The binder covered an arginine-rich surface of the bacterial mercuric resistance operon regulatory protein, where helices and neighboring strands also expose a few hydrophobic side chains. It was a 63-residue minibinder that laid two helices and their connecting loop across this site.

Target sequence: MDTLNNPARLTIGRLSQQAGVGIDTVRFYERRGLLPSPARSPSGYRLYSEDTIARIRFIRRAKGLGFTLDEVENLLRLQDQGGRKSAVRELTERKLIQINAKIDDLQRMRNVLQKLAGECSGKGNVDSCPIIEALSNEDEYDGT

Starting binder sequence: PDLAYLTEDEYNQLFSRFDDALEAFIKELFPGNGDENIDAVFELFSIGYSAFQSVIRDARARA

The predicted pose of the binder on its target:
């Protein structure tokens, strides 16, 4: 009986193409420890499994929901180690708090822009535009 | 080797040698404690791979 697991057969180029990310992204995720360690061909180059495609897609989806790479790493660790659903729920609840704070910030920004847009005639040059003036005068770090 | 006529295996070997050297260089500049340099690390991977691929592409275009 052959004890060989079905080994990784994707070069980094083929993995990148199938996962829809750049080679730099694959290697960056690998360096961060987000991907399983690849096998090496007899000639020494990295070979990746099809499971790595699914993992890259998971990372992309989680980032799309607003998780940082540190948070994605925690989610992957919980998945890999068979962690509790409550730990995943706690991470999600913390993310929801962060998202609600960002929504509040974005609502304040929208209100400011709506007010500035209502004050700007849309005529003349930009030197006298209240929108440009507001952005120029609010150089203070982290201002809304 | 003649960069214009690499077999797939030769290309993968050459790329792997470059990639290992690039990783070693990045590790020397930003040892493994620092996620603080995340953008710089990503940029170095991106620039390095772009340069490697351009060299191969240009050699193939001249053949």
């Amino acid at each position: 009986m052959d004890t060989l697991n079905n080994p990784a057969r994707l070069t980094i180029g083929r993995l990148s193409q199938q996962a829809g990310v750049g080679i730099d992204t694959v290697r960056f995720y690998e360096r961060r420890g987000l991907l399983p360690s690849p096998a090496r061909s007899p000639s020494g180059y990295r070979l990746y499994s099809e499971d790595t495609i699914a993992r890259i897609r998971f990372i992309r989806r989680a980032k799309g929901l607003g998780f940082t790479l540190d948070e994605v790493e925690n989610l992957l660790r919980l998945q890999d180690q068979g962690g509790r659903k409550s730990a995943v729920r706690e991470l999600t609840e913390r993310k929801l708090i962060q998202i609600n704070a960002k929504i509040d910030d974005l609502q304040r920004m929208r209100n400011v822009l709506q007010k500035l847009a209502g004050e700007c005639s849309g005529k003349g040059n930009v030197d006298s535009c209240p929108i440009i003036e507001a952005l120029s005068n609010e150089d203070e770090y982290d201002g809304t | 080797p003649d960069l214009a006529y690499l077999t797939e295996d030769e290309y993968n070997q050459l790329f792997s040698r470059f990639d290992d050297a690039l990783e070693a260089f990045i590790k020397e500049l930003f040892p493994g404690n620092g996620d603080e340099n995340i953008d710089a690390v990503f940029e170095l991977f991106s620039i390095g791979y772009s340069a490697f691929q351009s060299v191969i592409r240009d050699a193939r275009a001249r053949a």

The binder's first helix set acidic residues against the target's R14, R27, R31, R40 and R46, while its second helix rested on the stretch around target I23, D24 and F28. Each variant below carried one substitution in the running best, the top-ranked design at that point. All structures and outcomes were computed, and none was measured in a laboratory.

## Variant 1: Y49I

Y49I replaced a tyrosine in the binder's second helix that lay against target I23, D24 and R27. The variant was predicted to associate with the target more readily than the starting design, and it became the running best. I49 still touched I23 and D24 but not R27, and binder F45 lost contact with target D24. A compact hydrophobic side chain may have fitted beside I23 better than the large ring.

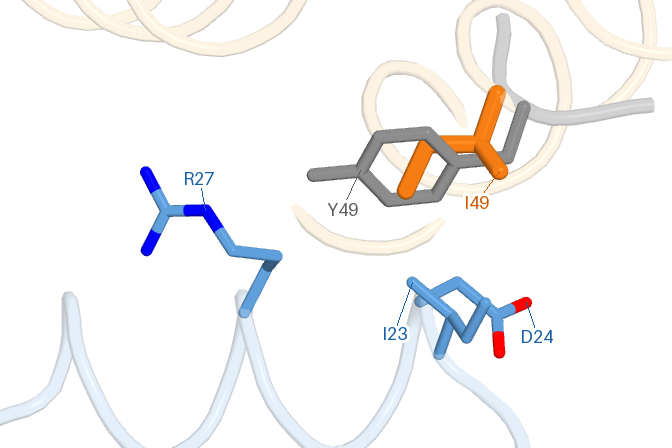
Y49I, with the old side chain in gray, the new one in orange, and target I23, D24 and R27 in blue. Each close-up shows one of several predicted models, with close polar atoms joined by dashes; the description keeps to bonds found in a majority of the models.

## Variant 2: D35E

D35E lengthened an acidic residue in the binder's loop that only grazed target R32 in the running best. When modeled, it appeared to leave binding about the same, and it was not kept. E35 was also in marginal contact with R32, suggesting that the extra reach offered little.

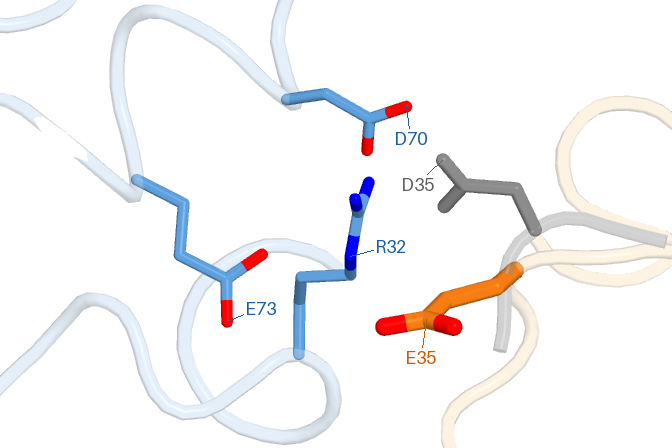
D35E near target R32, D70 and E73.

## Variant 3: D19P

D19P put proline in the first helix, where the aspartate had rested against target R27 and formed salt bridges with R27 and R46. With this change, the binder was expected to bind far worse, and D19 stayed. No reliable pose emerged. Loss of the charge was a likely cause, perhaps compounded by proline's tendency to disrupt helices.

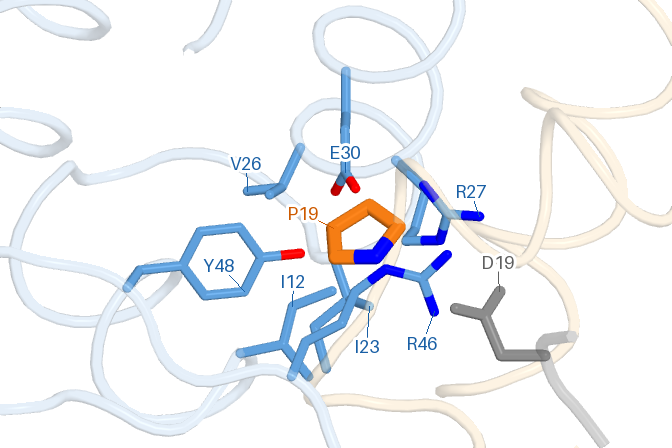
D19P laid onto the earlier design's pose, with target residues including I23, R27 and R46.

## Variant 4: F45N

F45N exchanged a second-helix phenylalanine, packed against target R27, F28 and R31, for a small polar residue. Under this substitution, the predicted interface became far weaker, and the variant was set aside. Its placement was too uncertain to assign contacts, but asparagine probably lacked the nonpolar bulk to cover F28 and the hydrocarbon stems of the arginines.

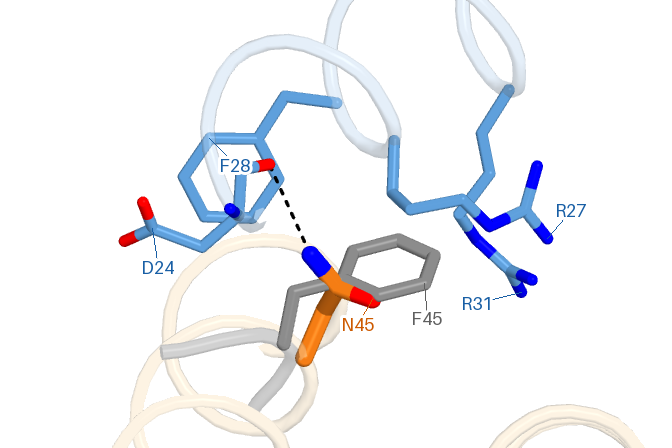
F45N among target D24, R27, F28 and R31.

## Variant 5: N12F

N12F introduced an aromatic ring where a first-helix asparagine had leaned on target Y45. Placed in the running best, it shifted predicted binding sharply for the worse and was dropped. The complex could not be modeled with confidence. Although aromatic rings often pack well together, there may have been too little room for another beside Y45.

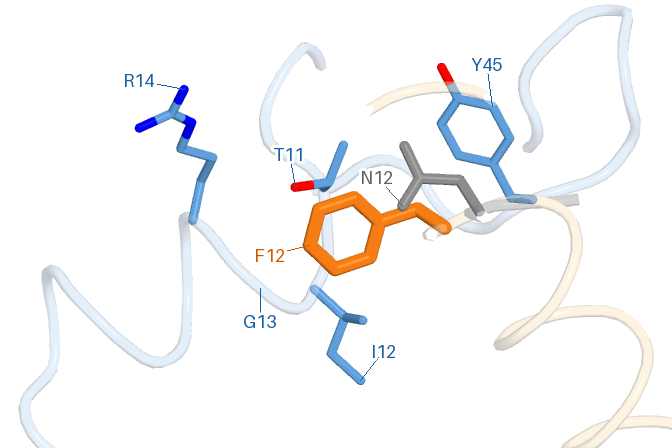
N12F with target T11, I12, G13, R14 and Y45.

## Variant 6: E8K

E8K reversed the charge of a first-helix residue that formed a salt bridge with target R14. For this variant, the computed affinity declined steeply, and E8 was retained. There was no dependable pose to inspect. Repulsion between lysine and R14 could have contributed in this design, but one result could not establish that the position required an acid.

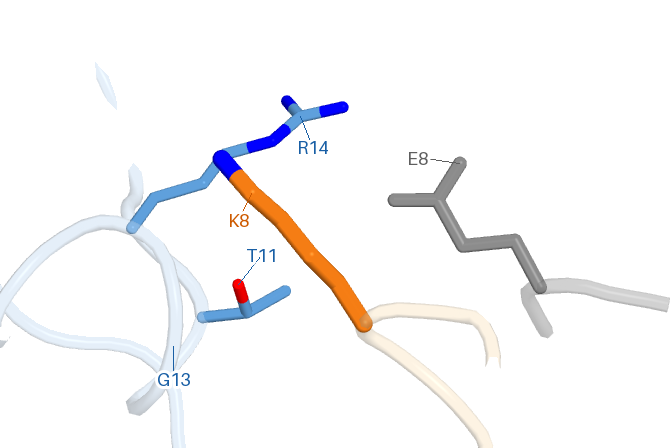
E8K superimposed on the earlier design's pose, beside target T11, G13 and R14.

## Variant 7: I49N

I49N placed a polar side chain of similar size where the binder's isoleucine contacted target I23 and D24. The variant was predicted to associate less readily than the running best, so I49 remained. N49 only brushed those residues, although binder F45 regained contact with target D24. Together with the tyrosine comparison, this suggested that the position benefited from being both compact and hydrophobic.

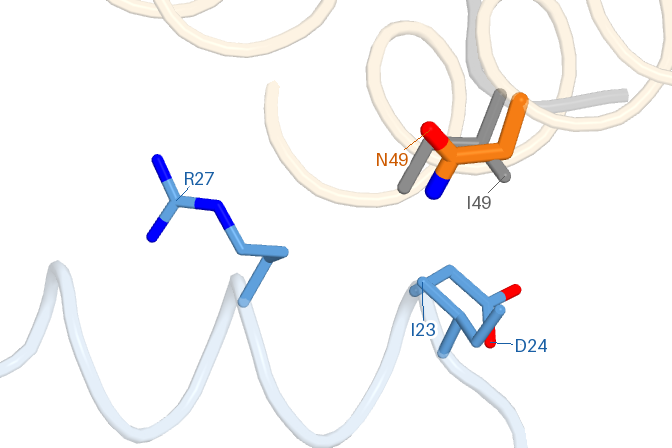
I49N beside target I23, D24 and R27.

## Variant 8: F45L

F45L substituted leucine for the binder ring that lay on target R27, F28 and R31. In the model, binding appeared essentially unaffected, and the running best stood. L45 held on to R27 and F28 while giving up R31. Since leucine was tolerated and asparagine was not, hydrophobic packing probably mattered more here than aromaticity.

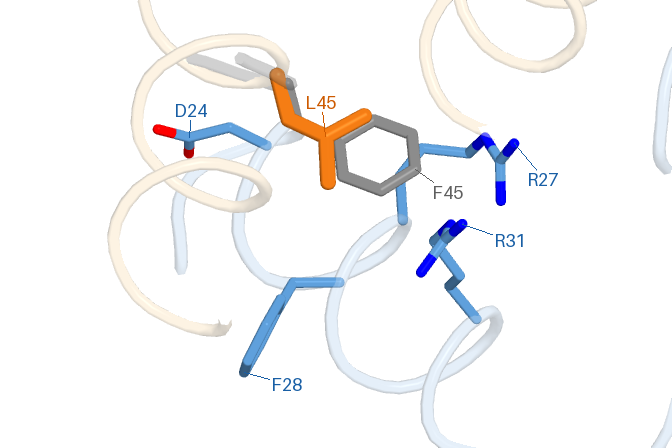
F45L with target D24, R27, F28 and R31.

## Variant 9: K27E

K27E turned a first-helix lysine, which scarcely reached target R31, into an acid. Once this change was made, the binder was expected to bind better, and the variant became the running best. Binder E27 formed a salt bridge with target R31. Binder N33 also gained a hydrogen bond to that arginine's backbone and contact with target R32, while binder F45 again touched target D24. Replacing a like charge with an opposite one was the probable source of the gain.

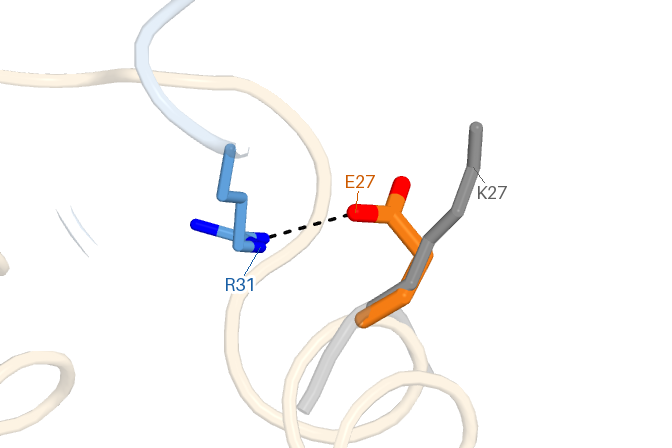
K27E next to target R31.

## Variant 10: D19Q

D19Q put a neutral amide in place of the binder aspartate that paired with target R27 and R46. The modeled interface became far weaker, and the substitution was discarded. No trustworthy pose was obtained. Because glutamine sits comfortably in helices, this result pointed to the missing carboxylate more clearly than the proline result had.

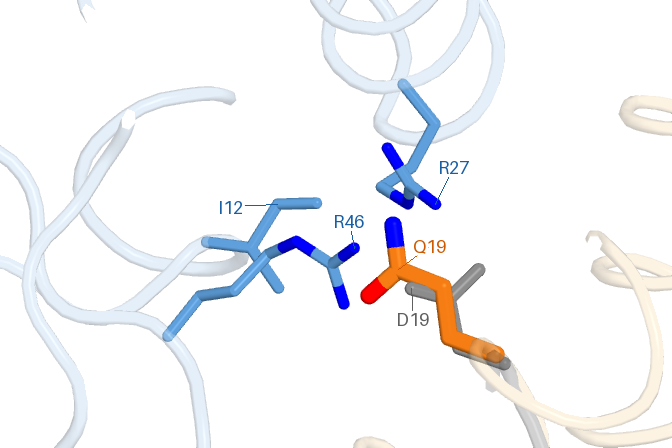
D19Q laid onto the earlier design's pose, near target I12, R27 and R46.

## Variant 11: D20P

D20P replaced the next aspartate along the first helix, which made salt bridges with target R40 and R46. Introduced into the running best, it caused a large unfavorable shift in predicted binding and was not kept. The binder could not be placed reliably. Proline both removes the charge and lacks the backbone hydrogen that helps hold a helix together, and this variant could not separate those effects.

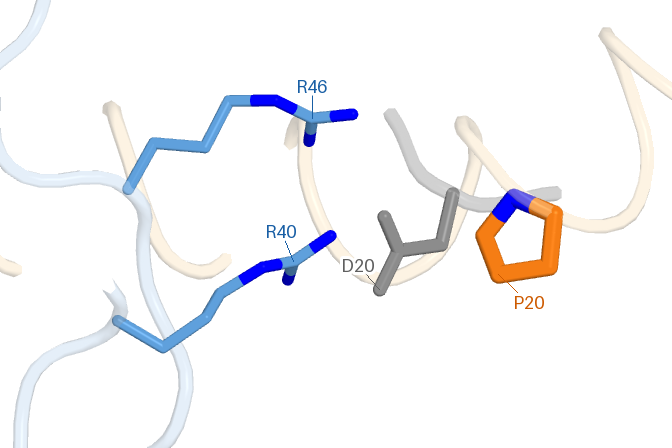
D20P overlaid on the earlier design's pose, with target R40 and R46.

## Variant 12: V41M

V41M lengthened a second-helix side chain tucked against target F28 and R31. Predicted affinity fell a long way for this variant, so V41 stayed. M41 lost F28 and barely reached R31. Binder I38 gained contact with target R32, but binder E23, N33 and F45 lost packing against target R31, R32 and D24, respectively. Methionine probably did not fit the valine's space and disturbed its neighbors.

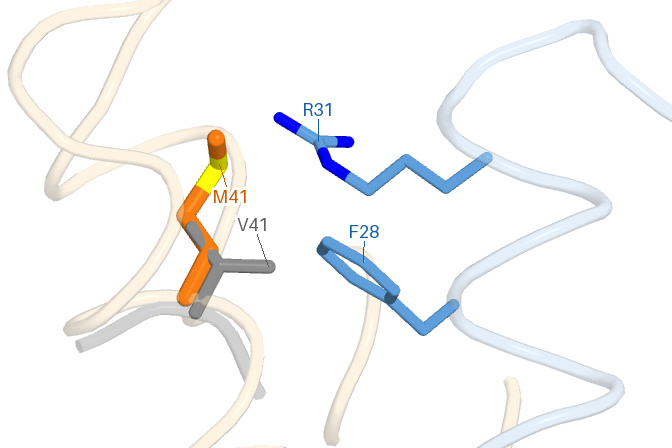
V41M beside target F28 and R31.

## Variant 13: D19V

D19V placed a branched hydrophobic residue at the binder position that bridged target R27 and R46. This variant was predicted to associate far less readily than the running best and was rejected. Its pose was uncertain. Proline, glutamine and valine differ widely but all lack a negative charge, making that loss the simplest explanation for their shared outcome.

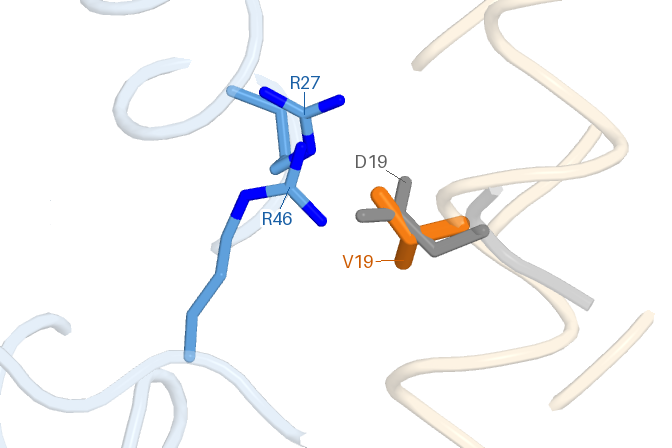
D19V laid onto the earlier design's pose, with target R27 and R46.

## Variant 14: S16Q

S16Q enlarged a first-helix serine that hydrogen-bonded to the backbone of target G44 and touched target Y45. As modeled, it seemed to leave binding largely unchanged, and S16 was retained.

Q16 kept the Y45 contact and hydrogen-bonded to the backbone and side chain of target R46. Binder N12 and I49 gained contacts with target T11 and R27, respectively, but binder D20 lost its salt bridges to target R40 and R46. The gains and losses may have canceled.

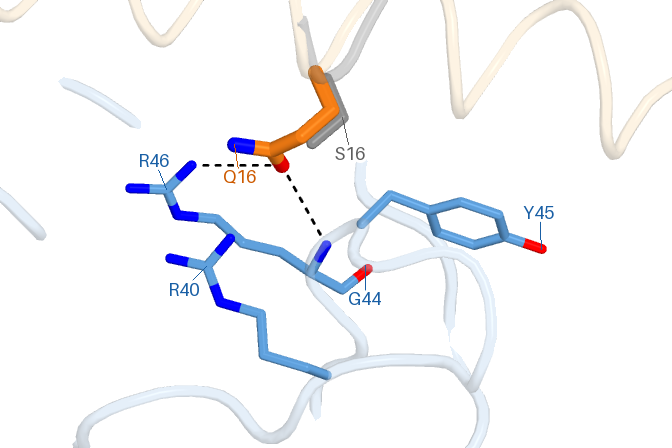
S16Q among target R40, G44, Y45 and R46.

## Variant 15: F42L

F42L trimmed a second-helix residue that spanned target D24, T25 and F28. With leucine there, the binder was expected to bind about equally well, and the running best did not change. L42 touched only F28, and binder N33 lost its hydrogen bond to the backbone of target R31. Covering F28 may have been the main contribution of this position.

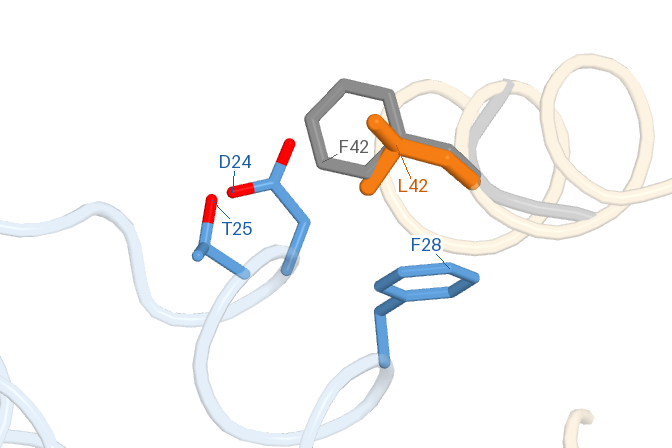
F42L near target D24, T25 and F28.

## Variant 16: I38D

I38D introduced an acid where a second-helix isoleucine had rested on target F28. Under this substitution, the predicted interface became stronger, and the variant took over as the running best. D38 still touched F28 and added packing and a salt bridge with target R32.

Binder D35 gave up the salt bridge it then had with R32 and came against target D70, while binder N33 and V41 lost contacts with target R31. An acid on the helix may have engaged R32 well enough to outweigh those losses.

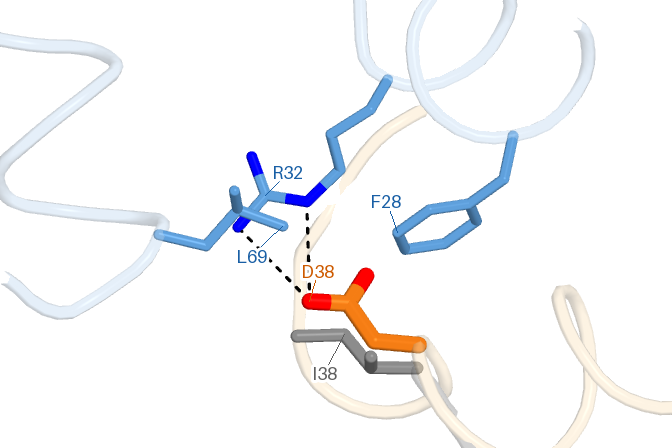
I38D with target F28, R32 and L69.

## Variant 17: D9L

D9L replaced a first-helix aspartate that hydrogen-bonded to target Y45. For this variant, the computed affinity held roughly steady, and D9 stayed. L9 packed against Y45, while binder Q13 lost its contact with that ring. Nonpolar contact apparently made up for what was lost without adding more.

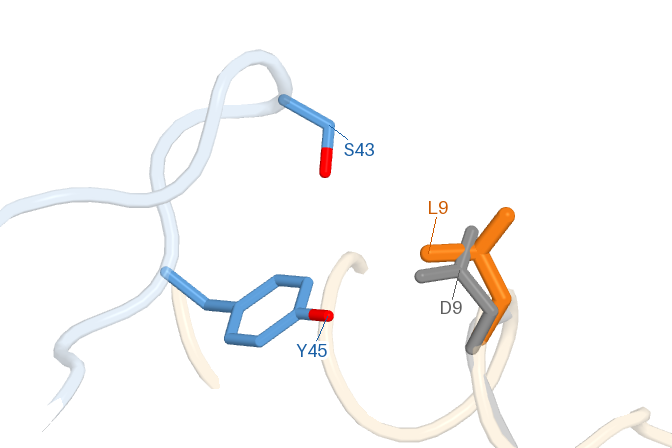
D9L beside target S43 and Y45.

## Variant 18: E8R

E8R put arginine in place of the binder glutamate paired with target R14. The variant was predicted to associate about as readily as the running best and was not adopted. R8 made no consistent target contact, and binder Q13 lost contact with target Y45.

The salt bridge thus seemed dispensable here, and charge reversal alone could not account for the large predicted loss with E8K. The contacts did not explain the difference, though the binder had acquired K27E and I38D in between.

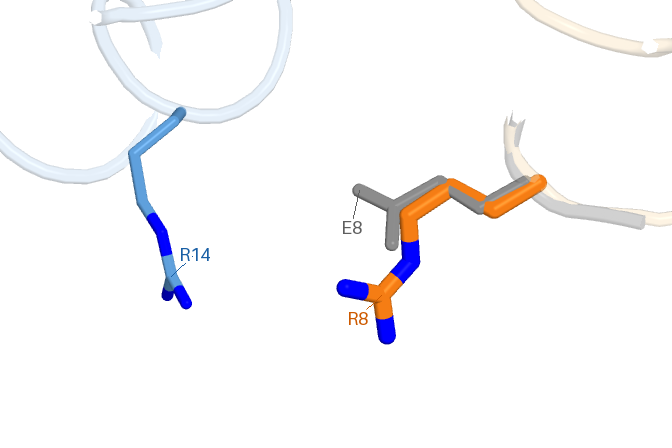
E8R near target R14.

## What this target wants from a binder

The best design overall carried Y49I, K27E and I38D. It ranked far above the start, and its interface was predicted with confidence.

Final binder sequence: PDLAYLTEDEYNQLFSRFDDALEAFIEELFPGNGDENDDAVFELFSIGISAFQSVIRDARARA

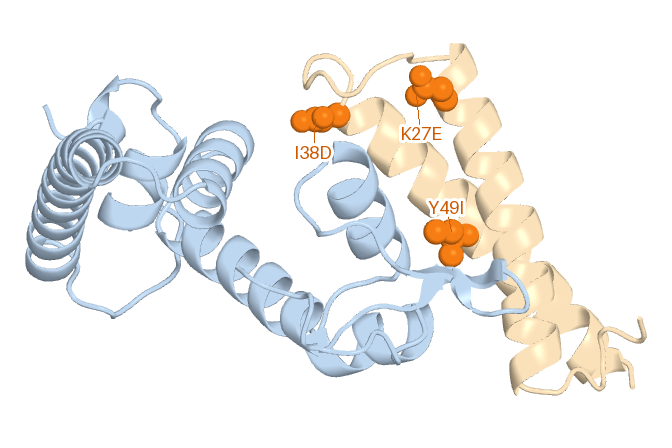
The whole final complex, with the target in pale blue, the binder in pale orange, and side chains that differ from the start as orange spheres.

The predictions favored acids facing the target's arginines. Binder D19, paired with target R27 and R46, tolerated none of the replacements tried. Acids at binder positions 27 and 38 improved predicted binding and reached target R31 and R32. Binder D20 and E23 extended this network, although the role of their charges was not isolated.

Along the second helix, the predictions favored hydrophobic side chains of suitable size: valine at 41 and phenylalanine or leucine at 42 and 45, all against target F28, and isoleucine at 49 against target I23. Binder positions 9, 16 and 35 each accepted an alternative without benefit.

The changes to avoid, by these predictions, were removing the acid at binder position 19, placing proline at 19 or 20, putting asparagine at 45 or 49, and adding bulk with phenylalanine at 12 or methionine at 41. Positive charge at position 8 gave mixed results and no gain, leaving glutamate the safer choice.